Engineer: The target is formate dehydrogenase from Gammaproteobacteria, possibly just one domain of it: MKVSESSVEHLVKMANQIVANVPAITPEARIENAAAHMKRFWTPVMTAKLKEHASHGAGELSPEAVRAVGLV

The starting binder is a nanobody, numbered sequentially along its chain: QVQLQESGGGLVQAGGSLRLSCAASGSILSDNIAGWYRQAPGKEREFVATIDPFGDTDYADSVKGRFTISRDNAKNTVYLQMNSLKPEDTAVYYCAVWNPLAPFGDDDDYYWGQGTQVTVSS

Folding the sequences together gives this model.
Amino acid sequence: MKVSESSVEHLVKMANQIVANVPAITPEARIENAAAHMKRFWTPVMTAKLKEHASHGAGELSPEAVRAVGLV
Amino acid sequence: QVQLQESGGGLVQAGGSLRLSCAASGSILSDNIAGWYRQAPGKEREFVATIDPFGDTDYADSVKGRFTISRDNAKNTVYLQMNSLKPEDTAVYYCAVWNPLAPFGDDDDYYWGQGTQVTVSS
Repeated sequence: MKVSESSVEHLVKMANQIVANVPAITPEARIENAAAHMKRFWTPVMTAKLKEHASHGAGELSPEAVRAVGLV
Repeated sequence: QVQLQESGGGLVQAGGSLRLSCAASGSILSDNIAGWYRQAPGKEREFVATIDPFGDTDYADSVKGRFTISRDNAKNTVYLQMNSLKPEDTAVYYCAVWNPLAPFGDDDDYYWGQGTQVTVSS
């Protein structure tokens, strides 16, 4: 299914924001907590779009966001 | 505080149609996910449909092709068009709204309506 560049761009920004702002003691906990947030609050369509994007090189996702998406 | 009010439920014969509405207080729908859930007596509440801020929808397998979720951001209202209704669709239907960026804060991450009864007779 084709994903519009506008919606994927917003999902990337949201994932980067979540990773940057989620409370955590360690970098590993930050990644896990960001993934848990997306699992809880994002729809399967949203997570699938971002996973598909990340599988093609992911562009502007931060390294921590790439790792978090991998756990979703 | 967000308040959600469902309407449009009722009695309908199998094969019939109903349209549920969920009116939200405030202008909250454009940035939020909205969804419909249902609970039949003696069963757990189950997912029916969601619509995300980008207009993409998701449905439970049991309702695909028969139900359509939509929203009107100007009216701050979410709809569920239910066609080809079956007795198995009998339940209380609940509207829910939440923010996909929801910060950790108050104990409510979701806003829920009070529910509207849908009864499908054979």

Analyst: The target site is mostly helical, including H10, M14, I18, H37, F41, V45, M46 and K49, with loop residues such as W42 and T43. All structures and binding effects here are computed, not measured, and may be mistaken.

Engineer: The starting binder, our incumbent, has no reliable pose and so no contacts to name. Would D56->G/L101->Q, in CDR2 and CDR3, count as affinity-maturing?

Analyst: No, it erodes predicted affinity. The pose remains unresolved, so contacts cannot explain why.

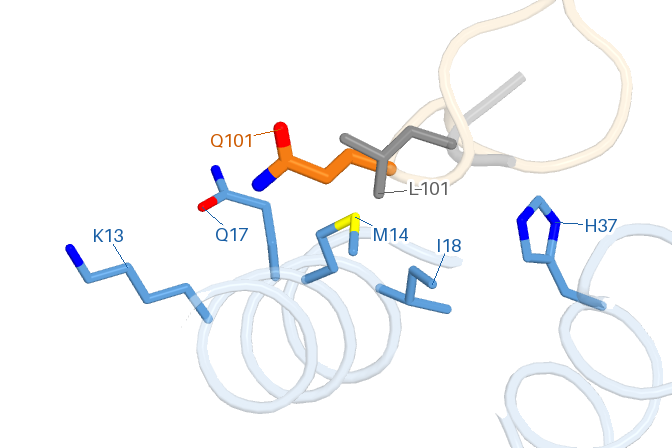
Binder substitution L101->Q near target M14, Q17 and I18, with the old side chain gray, the new one orange and target residues blue. Throughout, dashed lines are the polar contacts of just the one model drawn; the text follows the consensus of the predictions, so the two can differ.

Engineer: Where does D58->Y/F104->M, in the same unplaced loops, stand against the incumbent?

Analyst: Ahead in predicted binding, so it takes over. A defined pose appears, with binder Y58 against target P44 and V45, and binder M104 against target V22, P23 and H37. An aromatic ring plausibly suits that nonpolar patch better than a carboxylate, though either substitution could be responsible.

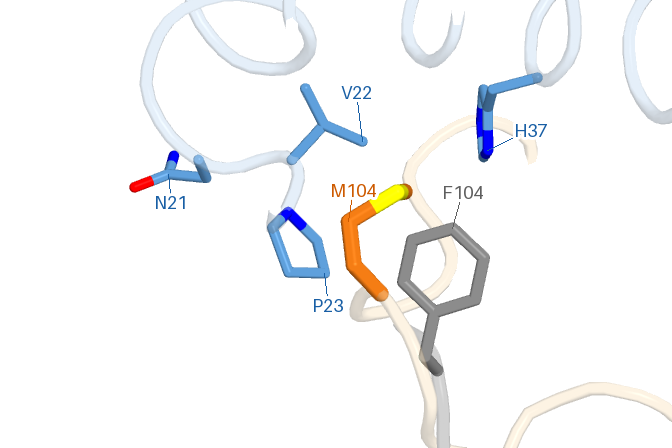
Binder F104->M near target V22, P23 and H37.

Engineer: Binder D56 rests on target V45 and forms a salt bridge with K49. True or false: D56->N binds less tightly.

Analyst: True, far less tightly in the prediction, and the pose becomes uncertain. Asparagine keeps the size but drops the charge, suggesting that the salt bridge matters.

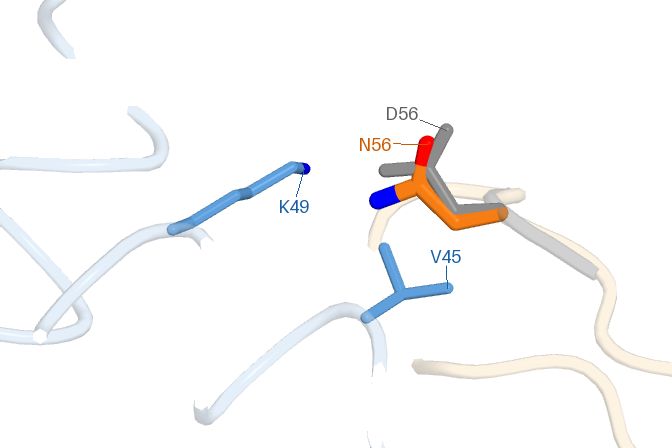
Binder D56->N, laid onto the earlier pose, near target V45 and K49.

Engineer: In CDR3, P100 touches target M14 and M46 and makes backbone hydrogen bonds to H37 and W42, while M104 meets V22, P23 and H37. Does P100->V/M104->F compromise recognition?

Analyst: Yes, predicted recognition suffers badly, with no dependable pose. Proline may hold the loop in shape for those bonds, but the returning phenylalanine could also be at fault.

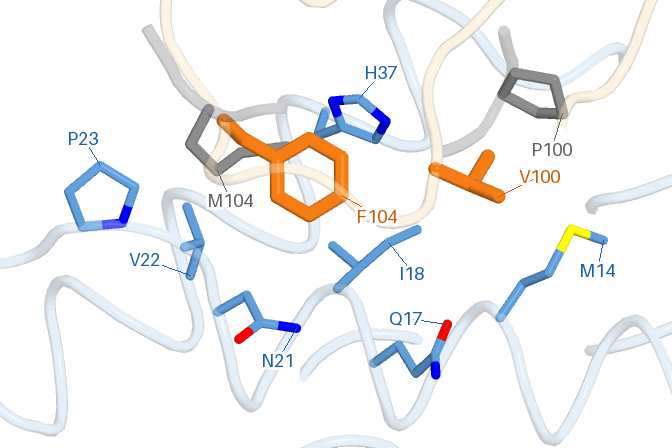
Binder P100->V/M104->F near target M14, V22, P23 and H37.

Engineer: In CDR2, F54 lies against target S7, H10 and L11. In CDR3, A102 grazes target H37. Would F54->Y/A102->N mature affinity?

Analyst: No, predicted affinity falls steeply and the binder has no settled placement. Both side chains grow and become more polar, which this pose may not accommodate.

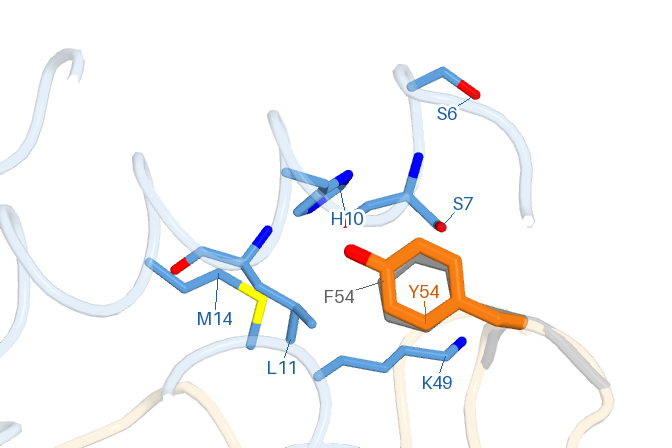
Binder F54->Y, laid onto the earlier pose, near target S7, H10 and L11.

Engineer: Binder D52 contacts target M46, F54 covers S7, H10 and L11, and L101 meets M14 and I18. Where does D52->E/F54->M/L101->A stand?

Analyst: Far behind in predicted binding, without a trustworthy pose. Losing a ring and trimming a leucine probably costs nonpolar packing, though the longer acid could contribute.

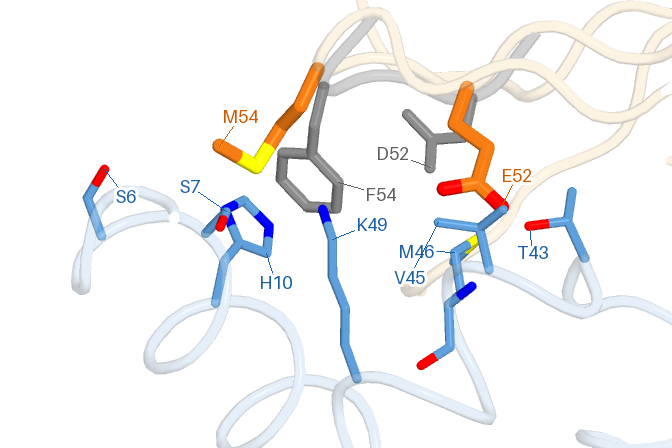
Binder D52->E/F54->M, laid onto the earlier pose, near target S7, H10 and M46.

Engineer: In CDR1, I33 sits against target T43 and M46, while binder F54 holds its S7, H10 and L11 patch. True or false: I33->Q/F54->L binds less tightly.

Analyst: True, by a wide predicted margin, and no clear pose survives. Leucine may be a poor stand-in for a flat ring, or glutamine too polar beside the methionine.

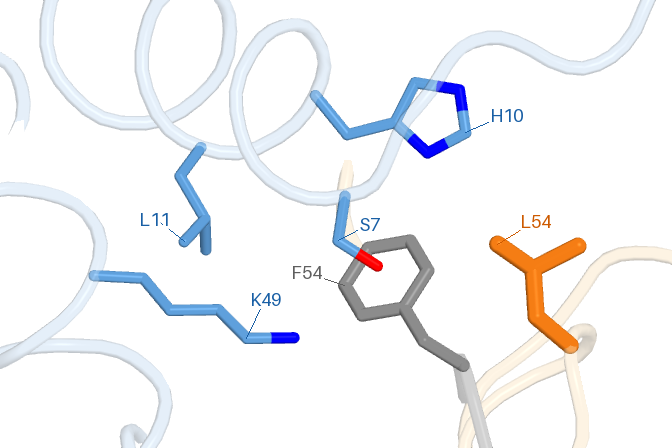
Binder F54->L near target S7, H10 and L11.

Engineer: T50, in CDR2, only brushes target T43. Does T50->H compromise recognition?

Analyst: Yes, predicted recognition declines and the pose is in doubt. So light a contact explains little, though histidine may be too bulky here.

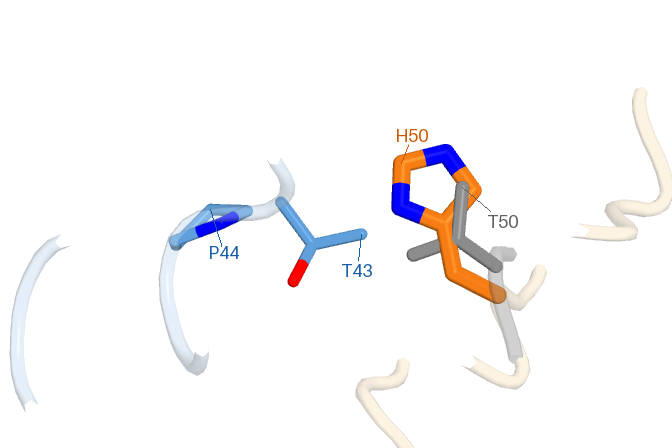
Binder T50->H near target T43 and P44.

Engineer: Binder I33 touches target T43 and M46, D52 touches M46, and F54 touches S7, H10 and L11. Would I33->G/D52->T/F54->Y mature affinity?

Analyst: No, predicted affinity stays about flat, so the incumbent remains. The pose shifts. G33 makes no stable contact, T52 skims target M46, and Y54 lies on H10, K13 and M14. Binder D56 trades target V45 and K49 for S7 and a hydrogen bond to H10. Binder Y58 leaves target P44, while framework F47 reaches T43. The gains seem to offset the losses, and tyrosine at 54 is evidently tolerable in this arrangement.

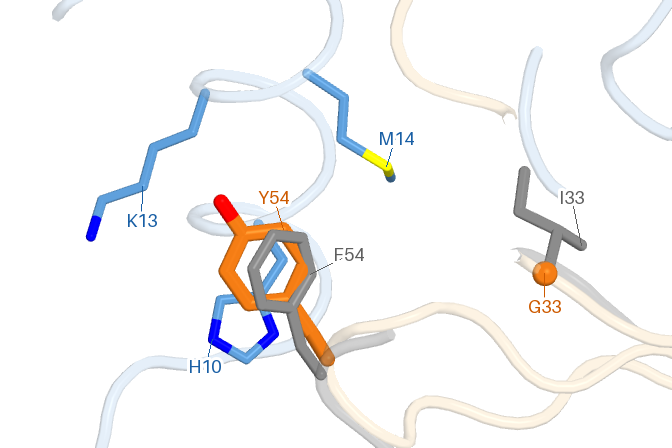
Binder I33->G/F54->Y, with the old binder laid onto the new pose, near target H10, K13 and M14.

Engineer: P53, in CDR2, has no consistent contact with the target. Where does P53->L stand?

Analyst: Ahead in predicted binding, and it becomes the incumbent. L53 reaches target M46, and binder D109 now touches target F41. Leucine probably supplies nonpolar contact that the compact proline cannot.

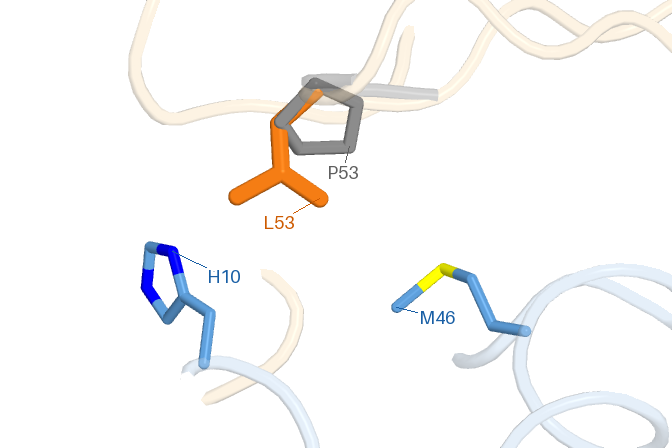
Binder P53->L near target H10 and M46.

Engineer: Binder F54 meets target S7, H10 and L11, and Y58 meets P44 and V45. True or false: F54->A/Y58->D binds less tightly.

Analyst: True, predicted binding is much weaker, with no reliable pose. Both rings disappear, presumably stripping CDR2 of much of its packing surface.

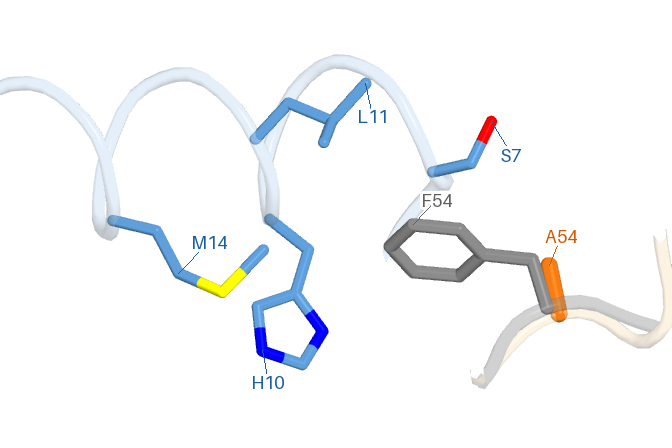
Binder F54->A, laid onto the earlier pose, near target S7, H10 and L11.

Engineer: Binder L101 now contacts target M14, Q17 and I18, and M104 contacts I18. Does L101->T/M104->Q compromise recognition?

Analyst: Yes, severely in the prediction. T101 keeps only target M14, and Q104 grazes H37. Binder A102 gains a backbone hydrogen bond to H37, and the salt bridge to target R40 passes from binder D109 to D107. These apparently cannot make up for the lost nonpolar contact around I18.

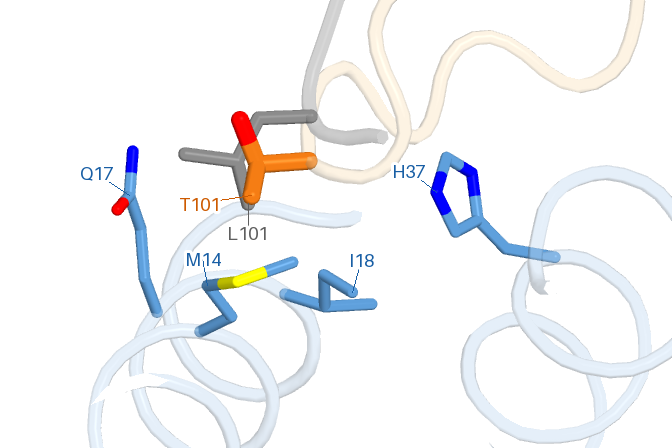
Binder L101->T near target M14, Q17 and I18.

Engineer: Binder D52 touches target M46. W98, in CDR3, rests on target F41 and hydrogen-bonds to its backbone. Would D52->Y/W98->V mature affinity?

Analyst: No, it sharply erodes predicted affinity and leaves the pose unresolved. Valine lacks tryptophan's broad ring and hydrogen-bond donor, while tyrosine may crowd position 52.

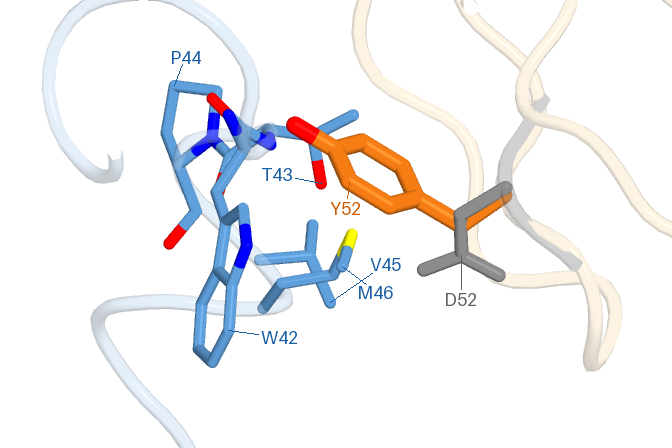
Binder D52->Y, laid onto the earlier pose, near target T43, V45 and M46.

Engineer: Binder Y58 lies on target P44 and V45. Y110, in CDR3, touches target F41 and hydrogen-bonds to the R40 backbone. Where does Y58->F/Y110->V stand?

Analyst: Ahead in predicted binding, making it the incumbent. F58 keeps the same partners, so the hydroxyl looks dispensable. V110 only skims F41, binder D109 loses its R40 salt bridge, and binder M104 gains target N33. These contacts do not readily explain the improvement.

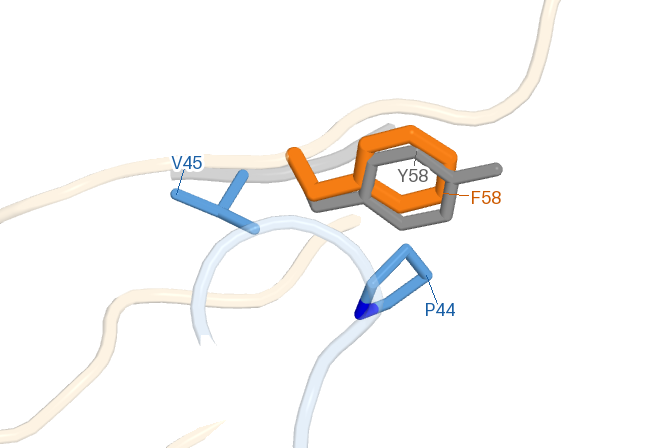
Binder Y58->F near target P44 and V45.

Engineer: Binder A102 makes a backbone hydrogen bond to target H37, and M104 touches V22, N33 and H37. True or false: A102->N/M104->T binds less tightly.

Analyst: False, predicted binding is roughly equal, and the incumbent stays. N102 settles against target F41, T104 has no lasting contact, and binder P100 leaves target M14. Either the F41 contact compensates or the methionine contributes little here.

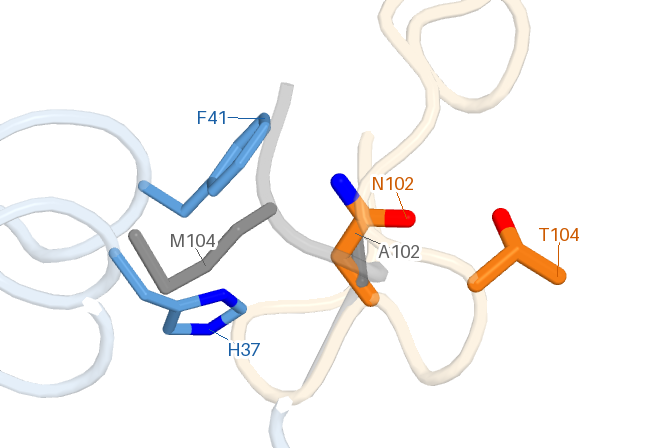
Binder A102->N/M104->T, with the old binder laid onto the new pose, near target H37 and F41.

Engineer: Binder I33 contacts target T43 and M46, L101 contacts M14, Q17 and I18, and P103 brushes H37. Does I33->V/L101->F/P103->I compromise recognition?

Analyst: No, predicted recognition improves, and this candidate takes over. V33 keeps T43, F101 reaches H10, L11, M14, W42 and M46, and I103 covers I18 and N21. Binder P100 gives up target M14, and binder M104 gives up V22 and N33. The ring seems to fill a largely hydrophobic pocket while isoleucine takes over at I18, though their shares are not separable here.

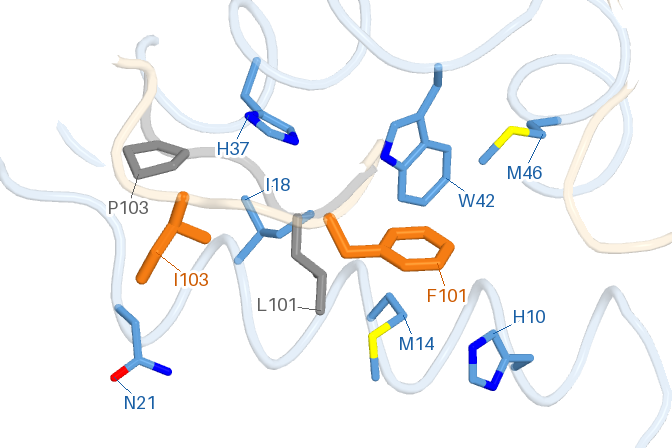
Binder L101->F/P103->I near target H10, M14, I18, N21, W42 and M46.

Engineer: Binder D52 still lies against target M46. Would D52->N mature affinity?

Analyst: No, predicted affinity drops steeply and the pose becomes unreliable. Contact with methionine does not explain that. Aspartate may help shape CDR2 in this pose, since the candidate with threonine holds level in a shifted one.

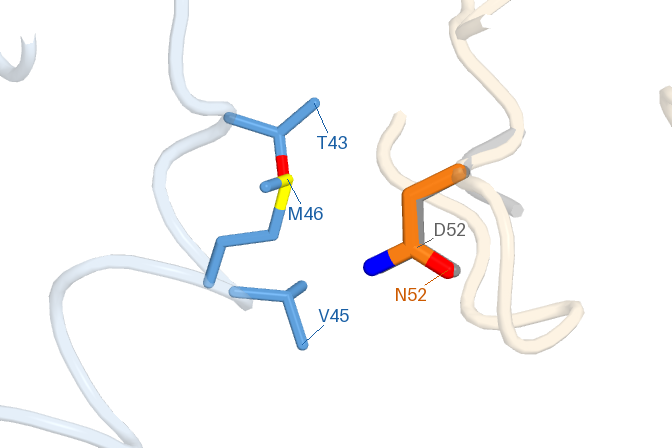
Binder D52->N, laid onto the earlier pose, near target T43, V45 and M46.

Engineer: Binder D56 touches target V45 and pairs with K49, while F101 sits among H10, L11, M14, W42 and M46. Where does D56->N/F101->V stand?

Analyst: Far behind in predicted binding. N56 keeps V45 but loses the salt bridge, V101 reaches only M14 and Q17, and binder P100 regains M14. The lost charge fits the earlier D56->N result, and the vacated pocket probably adds to the cost.

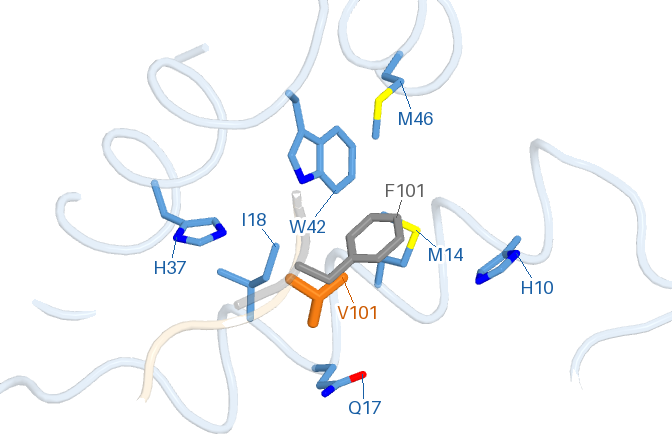
Binder F101->V near target H10, M14, Q17, W42 and M46.

Engineer: T57, in CDR2, grazes target V45, and binder F101 occupies that same pocket. True or false: T57->I/F101->L binds less tightly.

Analyst: True, predicted binding weakens. I57 still only grazes V45, and L101 returns to M14, Q17 and I18. Binder T50 gains target T43, and binder P100 gains M14. With little changing at 57, the likelier cause is leucine failing to reach W42 and M46.

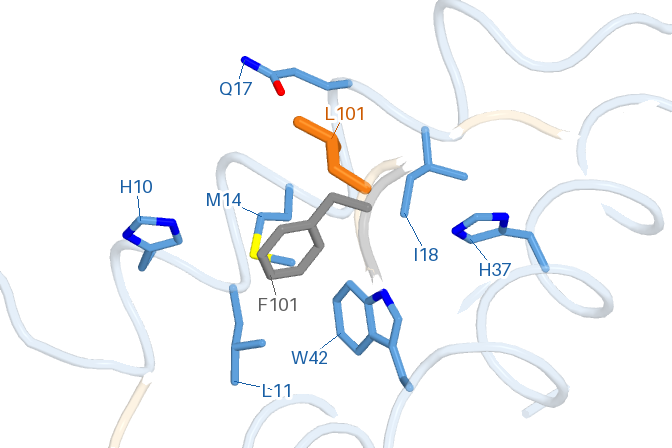
Binder F101->L near target L11, M14, I18 and W42.

Engineer: Which design comes out best overall?

Analyst: The incumbent carrying I33->V/P53->L/D58->F/L101->F/P103->I/F104->M/Y110->V. Its predicted binding is far better than the starting binder's, and its modelled interface is well defined: QVQLQESGGGLVQAGGSLRLSCAASGSILSDNVAGWYRQAPGKEREFVATIDLFGDTFYADSVKGRFTISRDNAKNTVYLQMNSLKPEDTAVYYCAVWNPFAIMGDDDDVYWGQGTQVTVSS

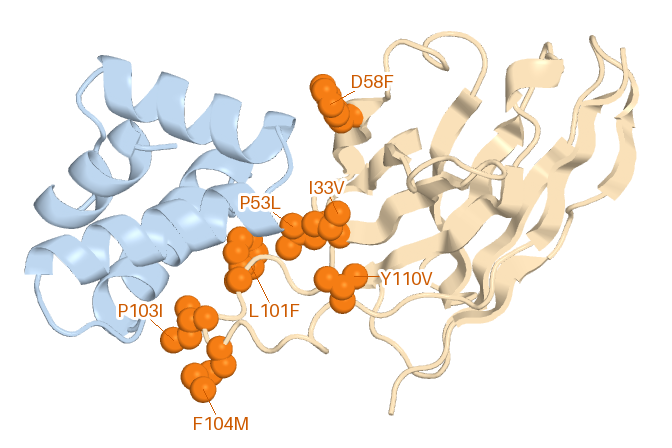
The whole final complex, with the target pale blue, the binder pale orange and side chains that differ from the start as orange spheres.

Engineer: What does this target want from a binder?

Analyst: The predictions favor aromatic rings on its nonpolar patches: binder F101 in the pocket around target M14, W42 and M46, F54 on S7, H10 and L11, F58 on P44 and V45, and W98 on F41. Branched hydrophobic residues fit the edges, with binder I103 on target I18 and N21, and V33 on T43. Leucine is favored over proline at 53, although its M46 contact is not evident in the final model.

They also favor aspartate at binder 56, opposite target K49, and at 52, along with the backbone hydrogen bonds from binder P100 and A102 to target H37 and from P100 to W42. In this pose, they argue against asparagine at 52 or 56 and histidine at 50. Smaller side chains at 54 and 101 also look unfavorable, though that evidence comes from combined substitutions.